# Mutating a minibinder against SdhE

The target was the FAD assembly factor SdhE from Thiohalophilus, possibly a single domain of the protein.

Target sequence: MTMLTDSTPEQSRIYWQCRRGMLELDLMLQPFVENHFTRLTQQQRDALATLLTYPDQQLLDYLLGYGVPHDKDVADVAEQIRNAAGT

Starting minibinder, 67 residues: MESAAERRRRERFRKIARIFVRRLRLLIANGASPEEVARLFRKIARTMRRKFGEDGLRRFVRRLLAQ

In silico complex, binder last:
Amino acid sequence: MTMLTDSTPEQSRIYWQCRRGMLELDLMLQPFVENHFTRLTQQQRDALATLLTYPDQQLLDYLLGYGVPHDKDVADVAEQIRNAAGT
Amino acid sequence: MESAAERRRRERFRKIARIFVRRLRLLIANGASPEEVARLFRKIARTMRRKFGEDGLRRFVRRLLAQ
Repeated sequence: MTMLTDSTPEQSRIYWQCRRGMLELDLMLQPFVENHFTRLTQQQRDALATLLTYPDQQLLDYLLGYGVPHDKDVADVAEQIRNAAGT
Repeated sequence: MESAAERRRRERFRKIARIFVRRLRLLIANGASPEEVARLFRKIARTMRRKFGEDGLRRFVRRLLAQ
């Protein structure tokens, strides 16, 4: 399943932004949004949106633990995604 | 002894391979069709070959088949 049903406009927009075309990212980001987005606070959702603005290679490095985003909230969400992916 | 650059490449291989193995195994465990599993495997194999060469793909397949 590659698309959420009955999602809010916000969740759908974020989920679309998780389609990066880089398989490593897609397989970490899409399941995270499918499984965790509704439980995130608005602050965490805003941080996720910010994280998704990064270029693909920089985003991958953060998700694999090869750097820490400057913004603490963004860094925390990146860690949540990494933990959910099992790395 | 392995250089720092070689160590980083090997570490990156392990992390990416772990993500891909996990996703394939979950797809199978969730009862996906053989066609769906094959489609994901082909995408993964192409990615691993592009990033890590034929040797990388062979190493990935060994990890996938190990318990």

The site on SdhE comprised the helical residues L23, E24, L27, M28, P31, L60, D61, L64, A84 and A85, and the loop residues Y66, G86 and T87. All structures and outcomes were computed, and nothing was measured experimentally. In each round, a script mutated the binder that stood as the running best.

## 1. R18Q and K51E

Binder R18, in helix 1, grazed target G86 and T87, while K51, in helix 2, lay against target E24 and formed a salt bridge with it. Grafting both mutations onto the starting design greatly loosened its predicted grip, and they were dropped. Q18 hydrogen-bonded to the backbone of target G86, but E51 put a negative charge beside target E24. Repulsion was a plausible cause, though neither mutation was isolated.

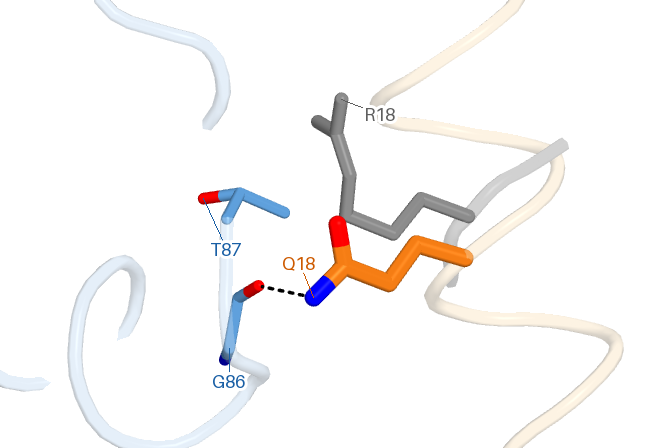
R18Q near target G86 and T87, with the old side chain gray, the new one orange and target residues blue. In every panel, a dashed line is a polar contact in that particular model; some don't hold up in repeat predictions, and the text doesn't count them.

## 2. R22H

R22, in binder helix 1, hydrogen-bonded to the backbone of target A84. Summary for R22H: a large predicted setback, so arginine stayed. H22 only brushed target A85 and T87, perhaps because histidine is shorter and mostly uncharged.

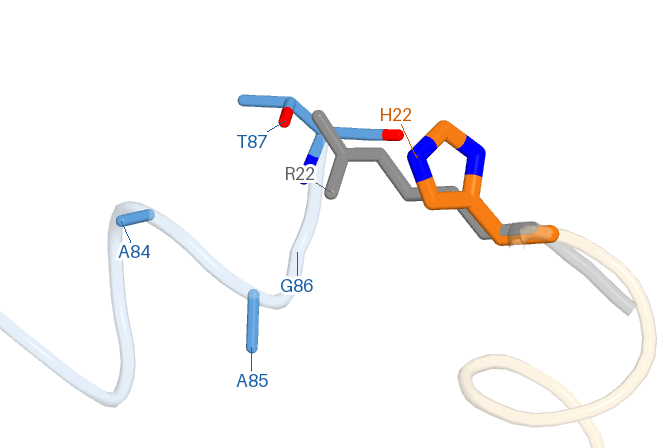
R22H with target A84, A85, G86 and T87.

## 3. I44F

I44, in binder helix 2, rested on target L23. In a word, the prediction for I44F was worse, and by a wide margin, so it was discarded. The variant could not be placed reliably on SdhE. The larger ring may have crowded a spot that isoleucine fitted.

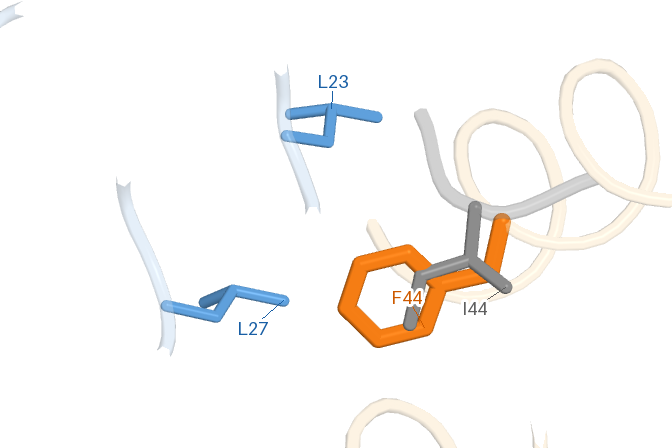
I44F with target L23 and L27.

## 4. E11D and I19V

In binder helix 1, E11 skimmed target Y66, and I19 contacted target M28 and T87. Grafting the pair onto the running best improved its predicted grip, and both were carried forward. D11 hydrogen-bonded to target Y66, while V19 kept target M28 and let go of T87. The shorter acid may have been better placed to meet the tyrosine, but the credit could not be divided.

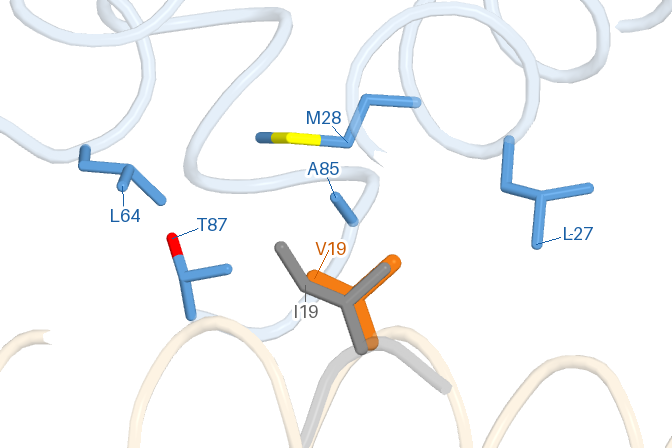
I19V with target L27, M28, L64, A85 and T87.

## 5. I16L and R22H

Binder I16, in helix 1, sat against target E24 and L64, and R22 now only grazed target A84 and A85. Summary for this pair: a predicted setback, and neither was kept. L16 had the same partners as isoleucine, while H22 just reached target A85. Histidine was the likelier culprit, given round 2.

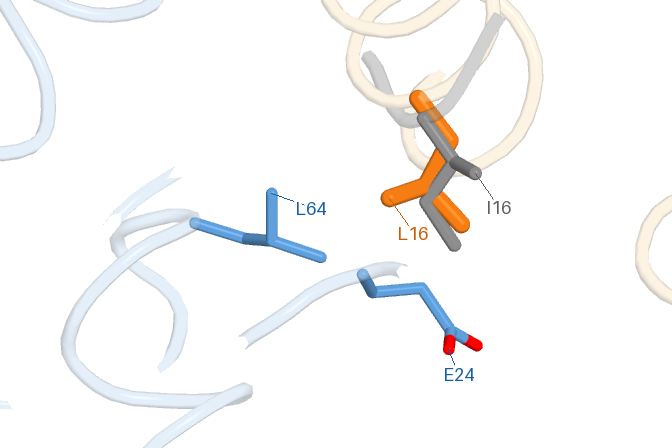
I16L with target E24 and L64.

## 6. I16L and K43R

Binder I16 contacted target E24 and L64, and K43, in helix 2, lightly touched target L23. The one-word verdict on predicted binding was worse, leaving the running best in place. L16 retained both contacts, R43 settled against target L23, and binder T47 gained contact with target E24. The added contacts did not explain the decline.

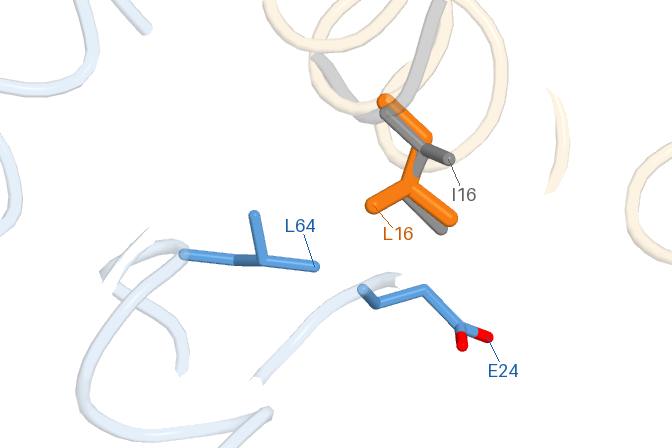
I16L beside target E24 and L64.

## 7. F20K

F20, in binder helix 1, nestled against target L23, E24 and L27. Grafting F20K onto the running best sharply loosened its computed grip, and it was rejected. No dependable bound arrangement emerged. Lysine probably could not replace a broad, nonpolar ring against the leucines.

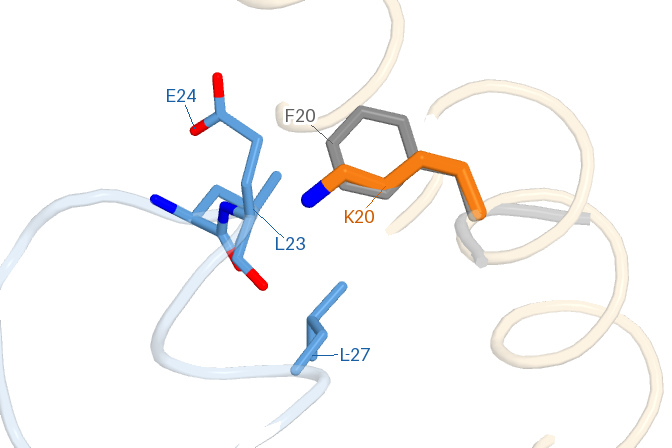
F20K laid onto the earlier design's pose, with target L23, E24 and L27.

## 8. R12M

R12, in binder helix 1, formed a salt bridge with target D61, leaned on target L64 and Y66, and made a backbone hydrogen bond to Y66. Summary for R12M: a predicted improvement, which joined the running best. M12 kept both interactions with target Y66 but gave up D61 and L64. A flexible, uncharged side chain may have suited the tyrosine ring enough to outweigh those losses.

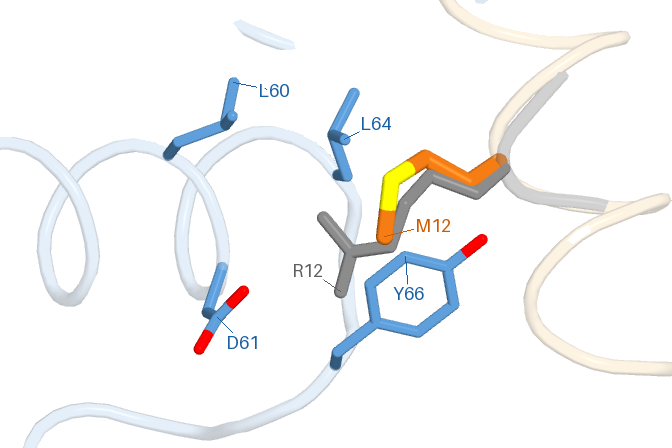
R12M with target L60, D61, L64 and Y66.

## 9. R22V

Binder R22 made only glancing contact with target A84, A85 and G86. Put briefly, R22V was predicted to be much worse, and it was dropped. V22 had no lasting contact with SdhE. As with histidine, lost reach, charge or helix propensity may have mattered, since such faint contacts hardly explained so large an effect.

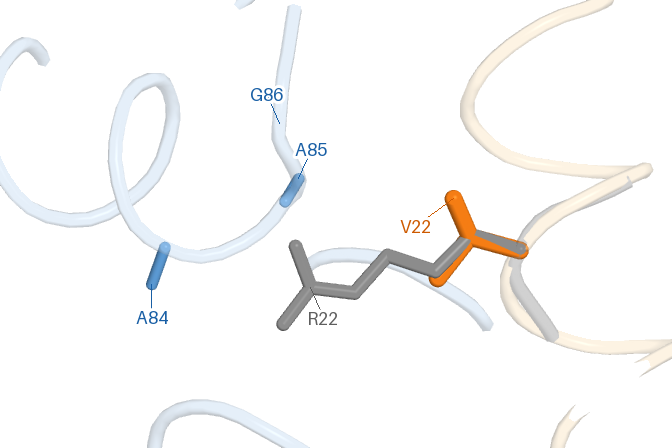
R22V with target A84, A85 and G86.

## 10. K43R

Binder K43, which brushed target L23, was now mutated alone. Grafting K43R onto the running best left its predicted grip about unchanged, and lysine stayed. R43 rested on target L23, and binder R22 regained its hydrogen bond to the backbone of target A84. Exchanging one long, positive side chain for another apparently mattered little.

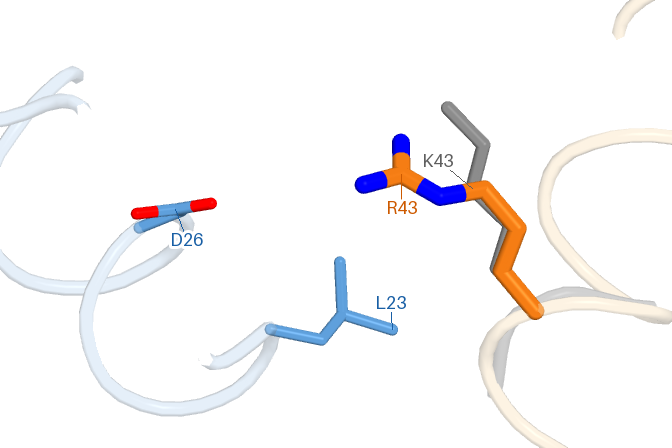
K43R with target L23 and D26.

## 11. M12K

Binder M12 lay against target Y66 and made a backbone hydrogen bond to it. Summary for M12K: a computed setback, so methionine remained. K12 kept those interactions and added target L64, but binder R8 lost its salt bridge with target D61. Both lysine and arginine trailed methionine, suggesting that a positive charge here competed with nearby R8.

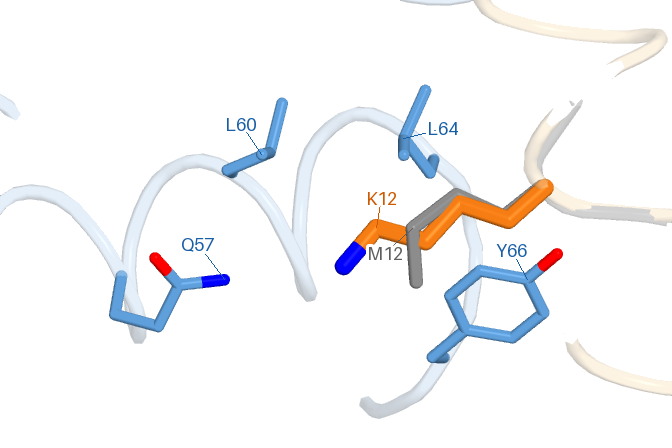
M12K with target Q57, L60, L64 and Y66.

## 12. T47N

T47, in binder helix 2, skimmed target L23 and E24. In a word, the prediction for T47N was neutral, and it was not adopted. N47 pressed against target L23 and hydrogen-bonded to E24, while binder K51 stopped packing against that glutamate. The gain and loss may have cancelled out.

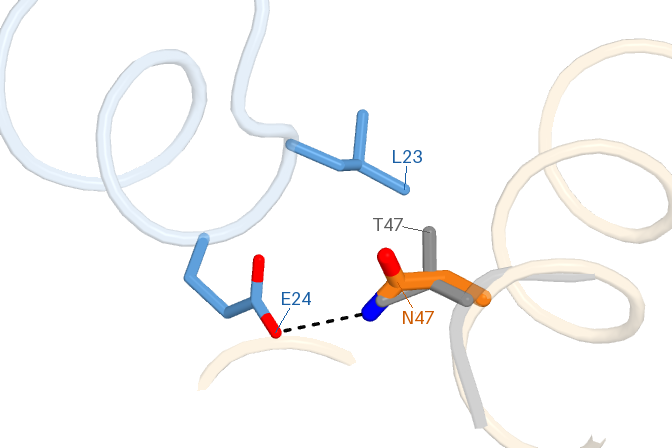
T47N with target L23 and E24.

## 13. I16L

Binder I16, by now resting on target L64, was mutated by itself. Grafting I16L onto the running best left its modelled grip much the same, so isoleucine stayed. L16 contacted target E24 and L64, and binder V19 picked up target A85. Either isomer seemed to fit. The two mutations of round 6 were thus neutral separately, although on a later running best, and their joint decline remained unexplained.

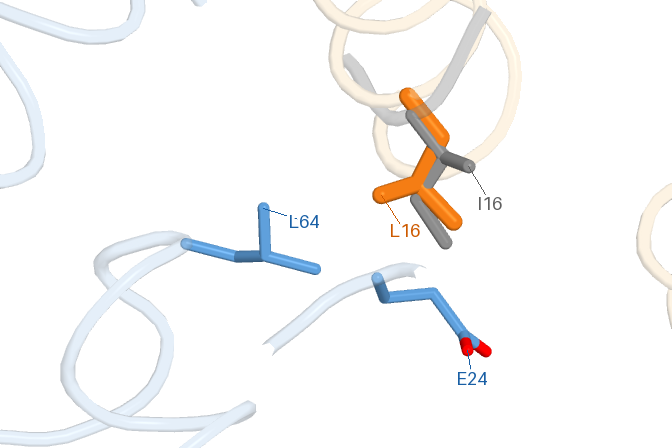
I16L near target E24 and L64.

## 14. I28V

I28, in binder helix 1, had no consistent contact with SdhE. Summary for I28V: a neutral change in the predictions, and not carried forward. V28 also stayed clear of the target, which probably explained why losing a methyl group mattered little.

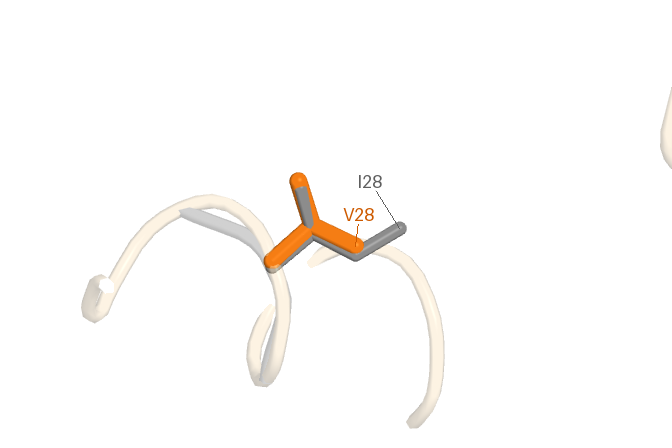
I28V, with no target residue close enough to draw.

## 15. A38G

A38, in binder helix 2, lay outside the interface. The word for A38G's computed effect was neutral, and alanine was retained. G38 found no target partner either. Glycine tends to destabilize helices, but no such cost was evident here.

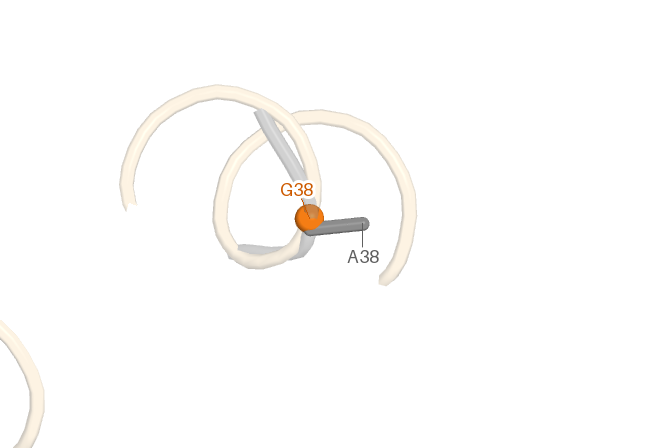
A38G, with no target residue near enough to show.

## 16. M1P and R22H

Binder M1, in the N-terminal loop, had no stable target contact, while R22 grazed target A84, A85 and G86. Grafting both mutations onto the running best loosened its predicted grip, and they were discarded. P1 remained unengaged, H22 only brushed target A85, and binder K15 lost contact with target T87. The result fitted the earlier replacements of R22, though proline's share was unknown.

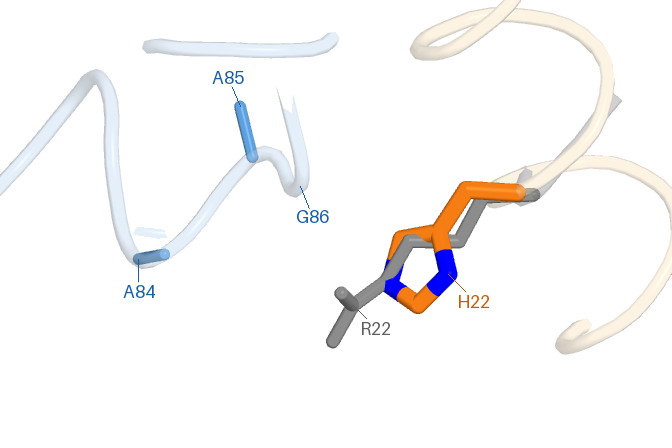
R22H with target A84, A85 and G86.

## 17. F20Q

Binder F20 still covered target L23, E24 and L27. Summary for F20Q: a large predicted setback, so phenylalanine stayed. As with lysine, the binder's placement became uncertain. Because glutamine is uncharged, the shared problem was probably the loss of the hydrophobic ring.

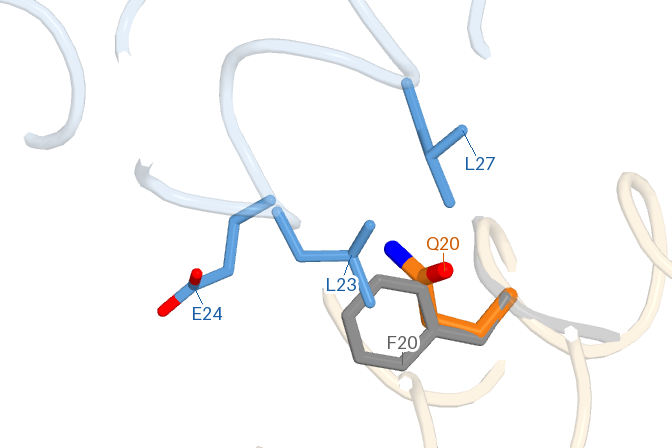
F20Q laid onto the earlier design's pose, with target L23, E24 and L27.

## The final design

The overall best carried E11D, R12M and I19V. It was predicted to bind far better than the start, with a confidently modelled interface.

Final sequence: MESAAERRRRDMFRKIARVFVRRLRLLIANGASPEEVARLFRKIARTMRRKFGEDGLRRFVRRLLAQ

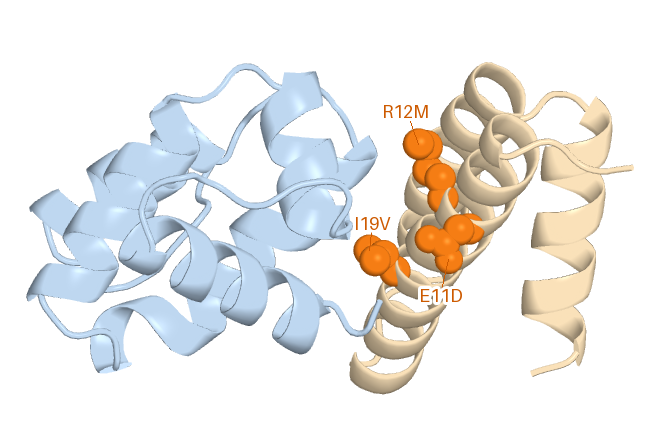
The final complex, with the target pale blue, the binder pale orange and side chains that differ from the start as orange spheres.

## What SdhE wanted from a binder

The predictions favored a hydrophobic center, with the binder's aromatic F20 on target L23, E24 and L27, and aliphatic I44 on target L23. Isoleucine or leucine at binder position 16 covered target L64, and V19 met target M28. Beside target Y66, they favored uncharged M12 and a hydrogen-bonding D11, although D11 and V19 were only tested together.

Positive binder residues surrounded this center. R8 paired with target D61, and K51 with target E24. K15 met target L64 and T87, R18 met target T87, and R23 met target L27 and P31, though none of these binder positions was tested alone. Arginine was preferred at binder position 22 despite its faint contacts.

The predictions argued against polar residues at binder position 20, phenylalanine at 44, histidine or valine at 22, positive charge at 12 and, less certainly, an acid at 51 facing target E24.